# Side-chain changes in a minibinder against YaeQ

A tyrosine on a β-strand of the target protein YaeQ offered a broad aromatic surface to a 65-residue minibinder. Around it, neighboring strands mixed histidines, aspartates and glutamines with aliphatic side chains, and two binder helices lay against this face. All structures here were modeled, so every effect on binding is a prediction and not a measurement.

Target sequence: MAPNATIFKALLHIADVDRHYYDDHTVTLARHPSETDERMMVRLLAFAFHAHETLLFGRGLSAEAEPALWQKDLTGLIELWIEVGLPDEKALRQACGRAQQVCVYSYGGRAADQWWKENVAALERLKNLTVMNLSPEGSRALAGLAQRNMELHCTIQDGQLLIGDGTNAVQIEMVRWKEAVREK

Starting binder sequence: MSKETIKYIKKLERILKIIKYHAEQKAKTGSKEDKKMNKRYIDRLQEAFAKTARELEEAIKKDLQ

Folding the sequences together gives this model.
């Protein structure tokens, strides 16, 4: 865990109707000094969408260190590599070479739109890459739920998330900009 | 009781707890939009419950053979 990180704890009640997955997860998030609440909470959203016993948060270090989240099998093979934000094309090519599946959870409104426009031609060639984009309203509302100790209900249906803390709830809208290609 | 049967029982318990959560949220909110949203989630979770209940029935049949 990096020095000077702020520790957040979350109990997630996950109901993913799309995956038929219903379970609770208690997670610890290290928010690094350079990381916003918005980015941290998008990492948490990505966790909810891919929740599994072996899914782990990365330490948020440099590109060659760890992704935002990843899942490995028992042999160390990286089954899933998750990036949050606007990673450059080189980093995504490297991740796609290392992992069976790669997902990006992009956010940031116009910056994310520009990032997509600049990279789409190159990224569409990456057969194991999925790219999601959160609306700026969604990622900002998600940031508003951040507290040092959270209990959140995460209900997923039709690829969308309703997330709430019992008092406030937000529907997070996402667009799938790219799907991974299935090969025979 | 098999591990498979216990798995489906636990899944039903979790689905019921989540239905309860959305029912409580629906009752608390004054927003018609929020009430409709919670109802849509409840409806889909009730379908998930029915599916899981059928899976439990099949698991019990296997246990009794």
């Amino acid at each position: 865990m990096a020095p000077n990180a702020t520790i957040f704890k979350a109990l997630l009640h996950i109901a993913d109707v799309d995956r038929h997955y219903y379970d609770d997860h208690t997670v610890t998030l290290a928010r690094h000094p350079s990381e916003t609440d918005e980015r941290m909470m998008v990492r948490l959203l990505a966790f909810a969408f891919h929740a599994h016993e072996t899914l782990l948060f990365g330490r948020g270090l440099s590109a060659e260190a760890e992704p935002a989240l990843w899942q490995k099998d028992l042999t160390g093979l990286i089954e899933l590599w998750i990036e949050v934000g606007l990673p450059d094309e080189k980093a995504l090519r490297q991740a796609c070479g290392r992992a069976q599946q790669v997902c990006v959870y992009s956010y940031g409104g116009r910056a994310a739109d520009q990032w997509w426009k600049e990279n789409v031609a190159a990224l569409e060639r990456l057969k194991n890459l999925t790219v999601m984009n959160l609306s700026p309203e969604g990622s900002r509302a998600l940031a508003g739920l951040a507290q040092r100790n959270m209990e959140l209900h995460c209900t997923i249906q039709d690829g969308q998330l309703l997330i709430g803390d019992g008092t406030n709830a937000v529907q997070i809208e996402m667009v799938r900009w790219k799907e991974a290609v299935r090969e025979k | 009781m098999s591990k498979e049967t216990i798995k489906y029982i636990k899944k039903l318990e979790r689905i019921l707890k989540i239905i309860k959560y959305h029912a409580e949220q629906k009752a608390k909110t004054g927003s018609k939009e929020d009430k409709k949203m919670n109802k849509r989630y409840i409806d889909r979770l009730q379908e998930a419950f029915a599916k899981t209940a059928r899976e439990l029935e099949e698991a019990i049949k296997k246990d009794l053979q």

Each mutant was made from the best design so far, called the incumbent, and compared with it.

## Y21H

Replacing binder Tyr21 with histidine gave a mutant that underperformed in silico. The tyrosine, on helix 1, had rested against target His153, whereas the mutant could not be placed reliably on YaeQ. Histidine has a smaller, more polar ring, but without a dependable structure the cause of the loss remained unclear.

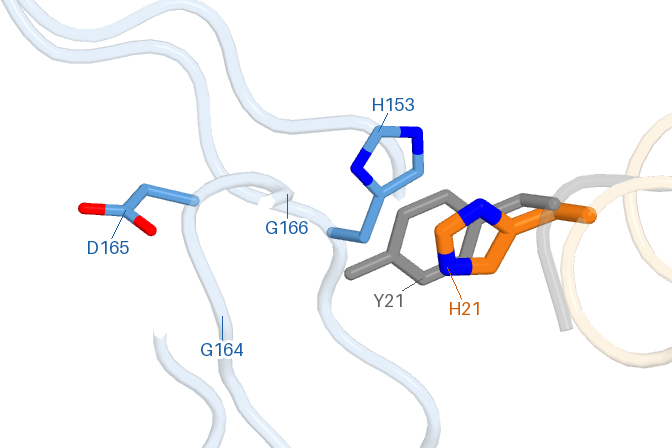
Y21H is shown near target His153, Gly164, Asp165 and Gly166, with the old side chain gray, the new one orange and target residues blue. These views use one predicted model apiece and draw its polar contacts as dashes; the discussion ignores those that don't recur across predictions.

## I15S

Predicted binding was far weaker with serine in place of binder Ile15. This helix 1 isoleucine had lain against target Tyr22, and the mutant had no trustworthy bound arrangement. A short hydroxyl side chain probably could not supply the nonpolar surface that suited the aromatic ring, and serine is also a poorer helix former.

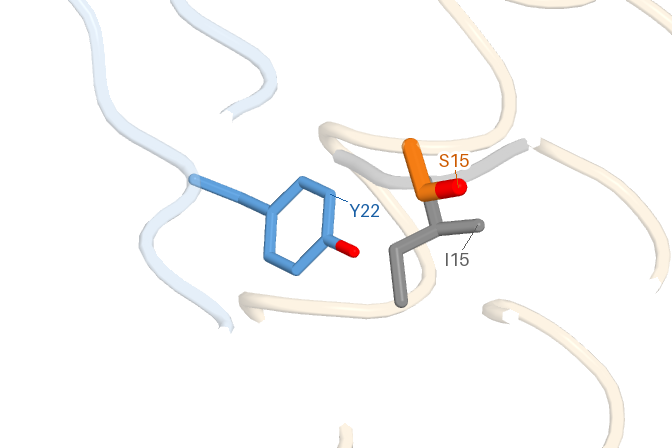
I15S is shown beside target Tyr22.

## Y21F

Phenylalanine at binder position 21 performed about as well as the incumbent in silico and was not kept. The ring still met target His153 and also reached Gly164. Elsewhere, binder Lys17 and Ile18 gained contact with target His13, and Ile18 with target Ile14, while binder Lys11 lost target Tyr22. The hydroxyl of binder Tyr21 appeared dispensable.

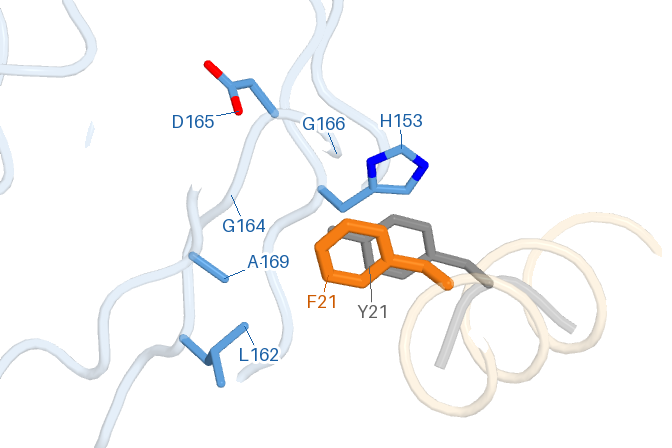
Y21F is shown with target residues including His153, Leu162 and Gly164.

## A48V

Changing binder Ala48 to valine was expected to hurt binding. The alanine, on helix 2, had only grazed target His20 and Tyr22. Valine made fuller contact with Tyr22, but other interactions along the helix disappeared: binder Met37 with target Gln171, binder Tyr41 with target Gln157, and the salt bridge from binder Arg44 to target Asp158. The extra bulk may have nudged helix 2 out of position.

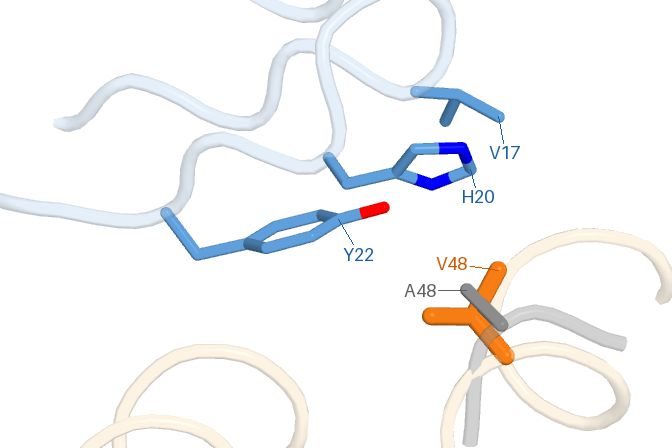
A48V is shown among target Val17, His20 and Tyr22.

## R44M

Methionine in place of binder Arg44 left predicted binding essentially unchanged, so the incumbent stayed. From helix 2, arginine had touched target Val17 and Gln157 and paired with Asp158. Methionine retained only the Gln157 contact, which binder Tyr41 lost. The salt bridge seemed to contribute little, as often happens when water competes for both charges.

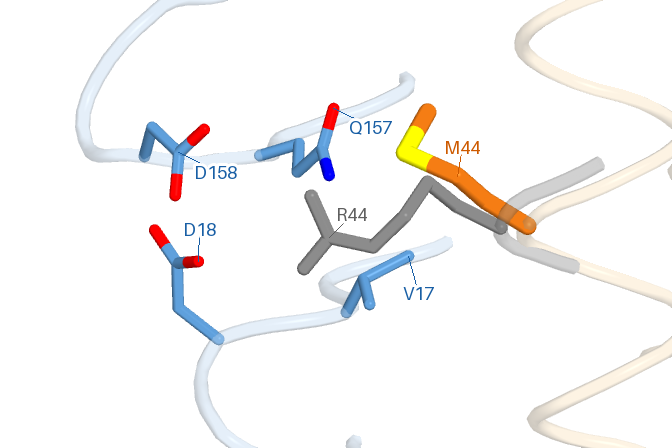
R44M is shown near target Val17, Asp18, Gln157 and Asp158.

## H22S

The mutant with serine at binder His22 underperformed in silico. This helix 1 histidine had both leaned on target Thr155 and hydrogen-bonded to it, while serine made no lasting target contact. Binder Tyr41 also lost target Leu162. New polar interactions from binder Arg40 to target Gln157 and Asp158 did not compensate. Serine can form hydrogen bonds, but it was probably too short to do so here.

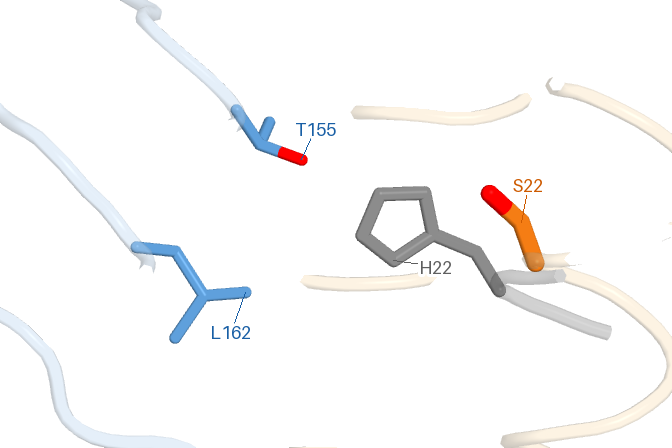
H22S is shown with target Thr155 and Leu162.

## Y41Q

Predicted binding weakened when binder Tyr41 became glutamine. The helix 2 tyrosine had spanned target Thr155, Gln157 and Leu162 and formed a hydrogen bond with Gln171. Glutamine reached only Thr155 and Leu162, and binder His22 lost its packing against Thr155. A rigid ring with a polar tip likely covered this mixed surface better than a flexible amide could.

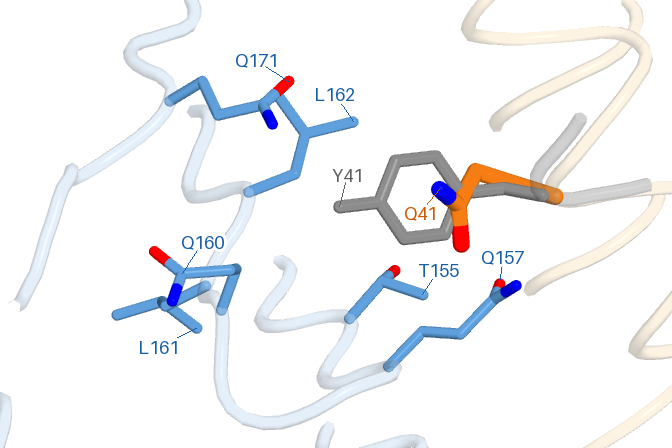
Y41Q is shown with target residues including Thr155, Gln157, Leu162 and Gln171.

## R14V

With valine replacing binder Arg14, the mutant far outperformed the starting design in silico and became the incumbent. The arginine, on helix 1, had lain against target Tyr22 and Asp23 and formed salt bridges with Asp23 and Asp24. Valine kept the packing without the charge pairs. Binder Lys17 now reached target His13, and binder Ile18 met target His13 and Ile14. Meanwhile, packing was lost between binder His22 and target Thr155 and between binder Met37 and target Gln171, as was the salt bridge of binder Arg44.

A compact side chain may have let helix 1 settle against the strands without the cost of immobilizing and desolvating arginine. Similar new contacts had accompanied Y21F without benefit, however, so they did not explain the size of the gain on their own.

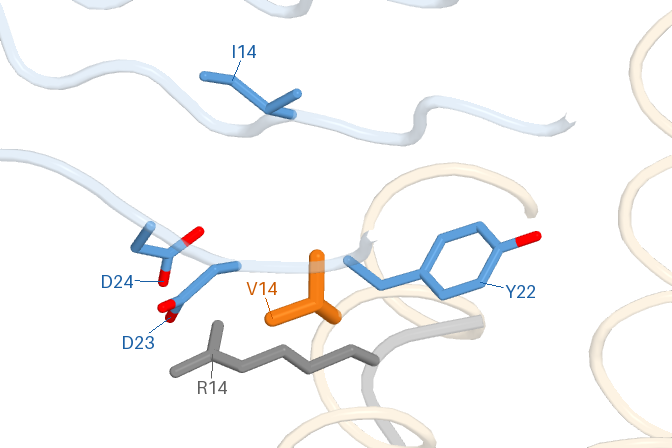
R14V is shown beside target Ile14, Tyr22, Asp23 and Asp24.

## K11M

Exchanging binder Lys11 for methionine was expected to help, and the change was carried forward with R14V. The lysine on helix 1 had touched target Tyr22, whereas methionine contacted both Tyr22 and His20. Binder Lys10 also gained a salt bridge to target Asp24. Methionine is flexible like lysine but uncharged, which plausibly suited the neighboring target rings better.

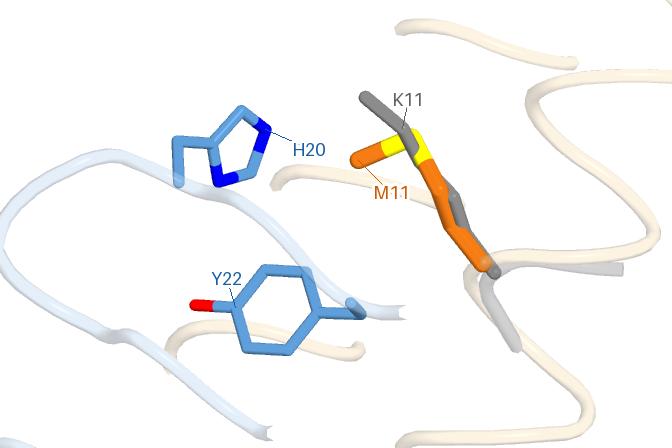
K11M is shown with target His20 and Tyr22.

## N38Y

Tyrosine in place of binder Asn38 strengthened predicted binding and joined R14V and K11M in the incumbent. Asparagine had made no persistent target contact from helix 2, but tyrosine reached target Leu162. Binder His22 also gained contact with that leucine, and binder Tyr21 met target Gly166 and hydrogen-bonded to its backbone. The larger side chain probably filled unused space and helped bury the leucine.

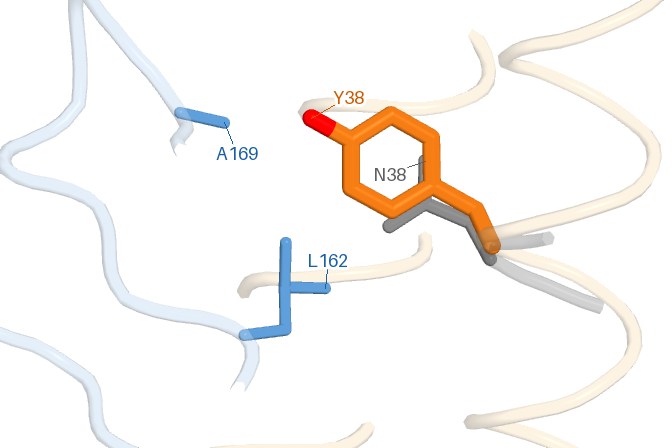
N38Y is shown near target Leu162 and Ala169.

## I15L

Leucine at binder position 15 made little difference in silico, and isoleucine was retained. Both side chains rested on target Tyr22, although the mutant lost a hydrogen bond between binder Lys17 and target His13. Together with I15S, this suggested that nonpolar bulk mattered more here than the exact branching.

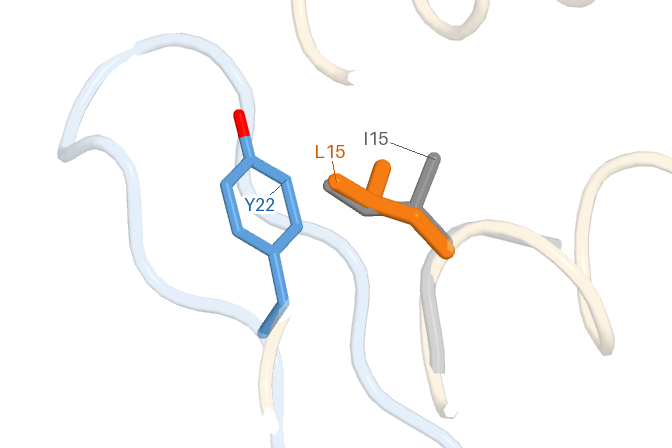
I15L is shown next to target Tyr22.

## A48W

When binder Ala48 became tryptophan, the mutant underperformed by a wide margin in silico. Alanine sat against target Tyr22 in the incumbent, and no reliable complex emerged with the indole in its place. Valine had already been unfavorable, so the likely explanation was a space too tight for much more than a methyl group.

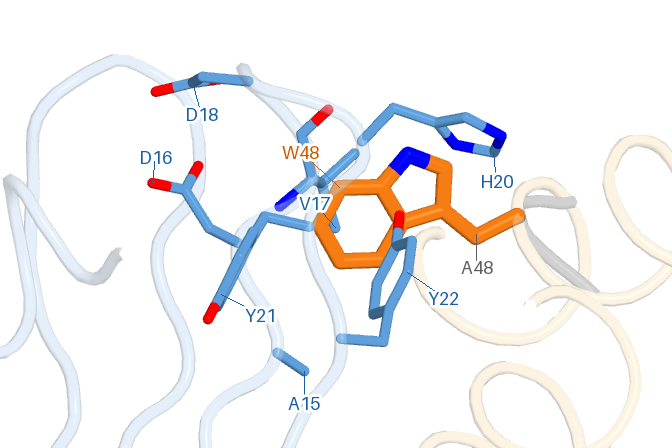
A48W is overlaid on the incumbent's pose, near target residues including Val17, His20 and Tyr22.

## Y21D

Aspartate at binder position 21 was predicted to be roughly neutral and was not adopted. It kept contact with target His153 but gave up the tyrosine's interactions with Gly166. Binder Gln25 also lost packing against that glycine, and binder Lys17 lost its polar links to target His13 and Asp24. In exchange, binder Lys10 and Tyr41 gained packing with target Asp24 and Gln171, respectively. A ring thus seemed unnecessary in this background, and small size or polarity alone could not account for the earlier histidine result.

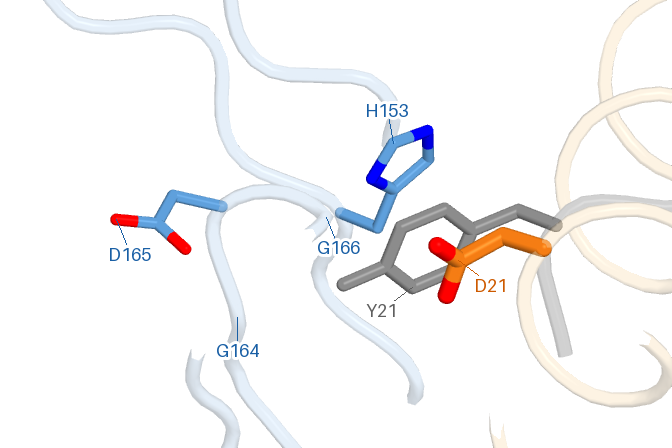
Y21D is shown with target His153, Gly164, Asp165 and Gly166.

## D43K

Reversing the charge of binder Asp43 with lysine was expected neither to help nor to hurt, and aspartate stayed. Neither side chain engaged the target consistently from this helix 2 position, which probably explained the tolerance.

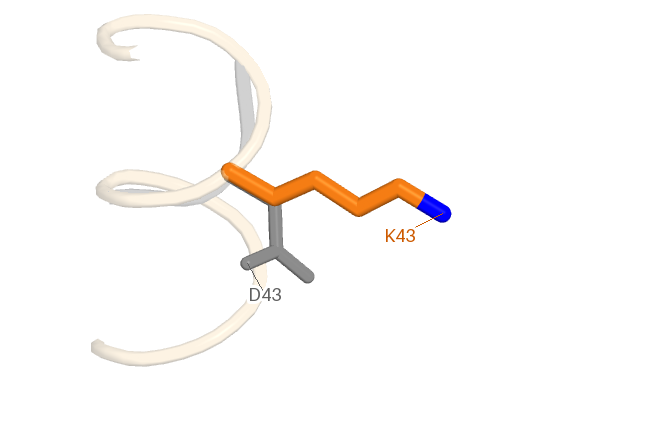
D43K is shown with no target residue close enough to be drawn.

## K17Y

The mutant carrying tyrosine at binder Lys17 roughly matched the incumbent in silico and did not replace it. On helix 1, lysine had touched and hydrogen-bonded to target His13 and formed a salt bridge with Asp24. Tyrosine lay against target His13 and His153 and hydrogen-bonded to the latter. One set of interactions apparently substituted for another of similar value.

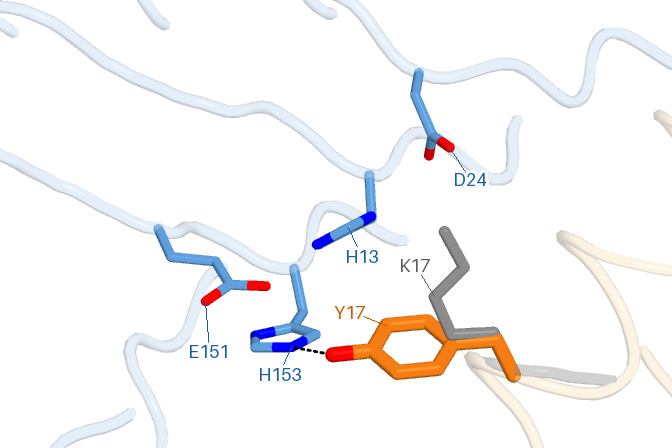
K17Y is shown among target His13, Asp24, Glu151 and His153.

## The final design

The best design combined R14V, K11M and N38Y. Its predicted binding was far stronger than that of the starting design, and its interface was modeled with confidence.

Final binder sequence: MSKETIKYIKMLEVILKIIKYHAEQKAKTGSKEDKKMYKRYIDRLQEAFAKTARELEEAIKKDLQ

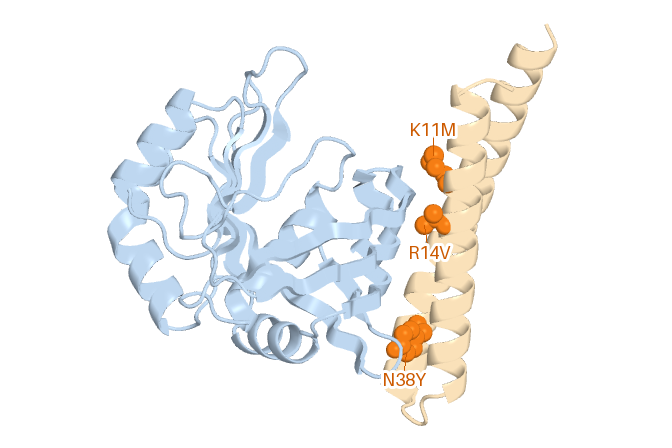
The final complex is shown with YaeQ pale blue, the binder pale orange and the side chains changed by K11M, R14V and N38Y as orange spheres.

## What the predictions favored

Around target Tyr22 and His20, the predictions favored nonpolar binder side chains sized to their spaces: methionine at 11, valine at 14, isoleucine or leucine at 15, and alanine at 48. Around target Thr155 and Leu162, they favored rings with enough reach to cover the surface, namely binder His22, Tyr38 and Tyr41, with His22 and Tyr41 also supplying hydrogen bonds. Binder Ile18 contacted target His13, Ile14 and Ala15, but its importance was never tested.

Binder positions 17, 43 and 44 tolerated the alternatives tried, and position 21 accepted phenylalanine or aspartate, though not histidine. Individual salt bridges appeared less valuable than well-fitted packing. The choices to avoid, according to the predictions, were long charged side chains at binder positions 11 and 14, a small polar one at 15, loss of the rings at 22 and 41, and added bulk at 48.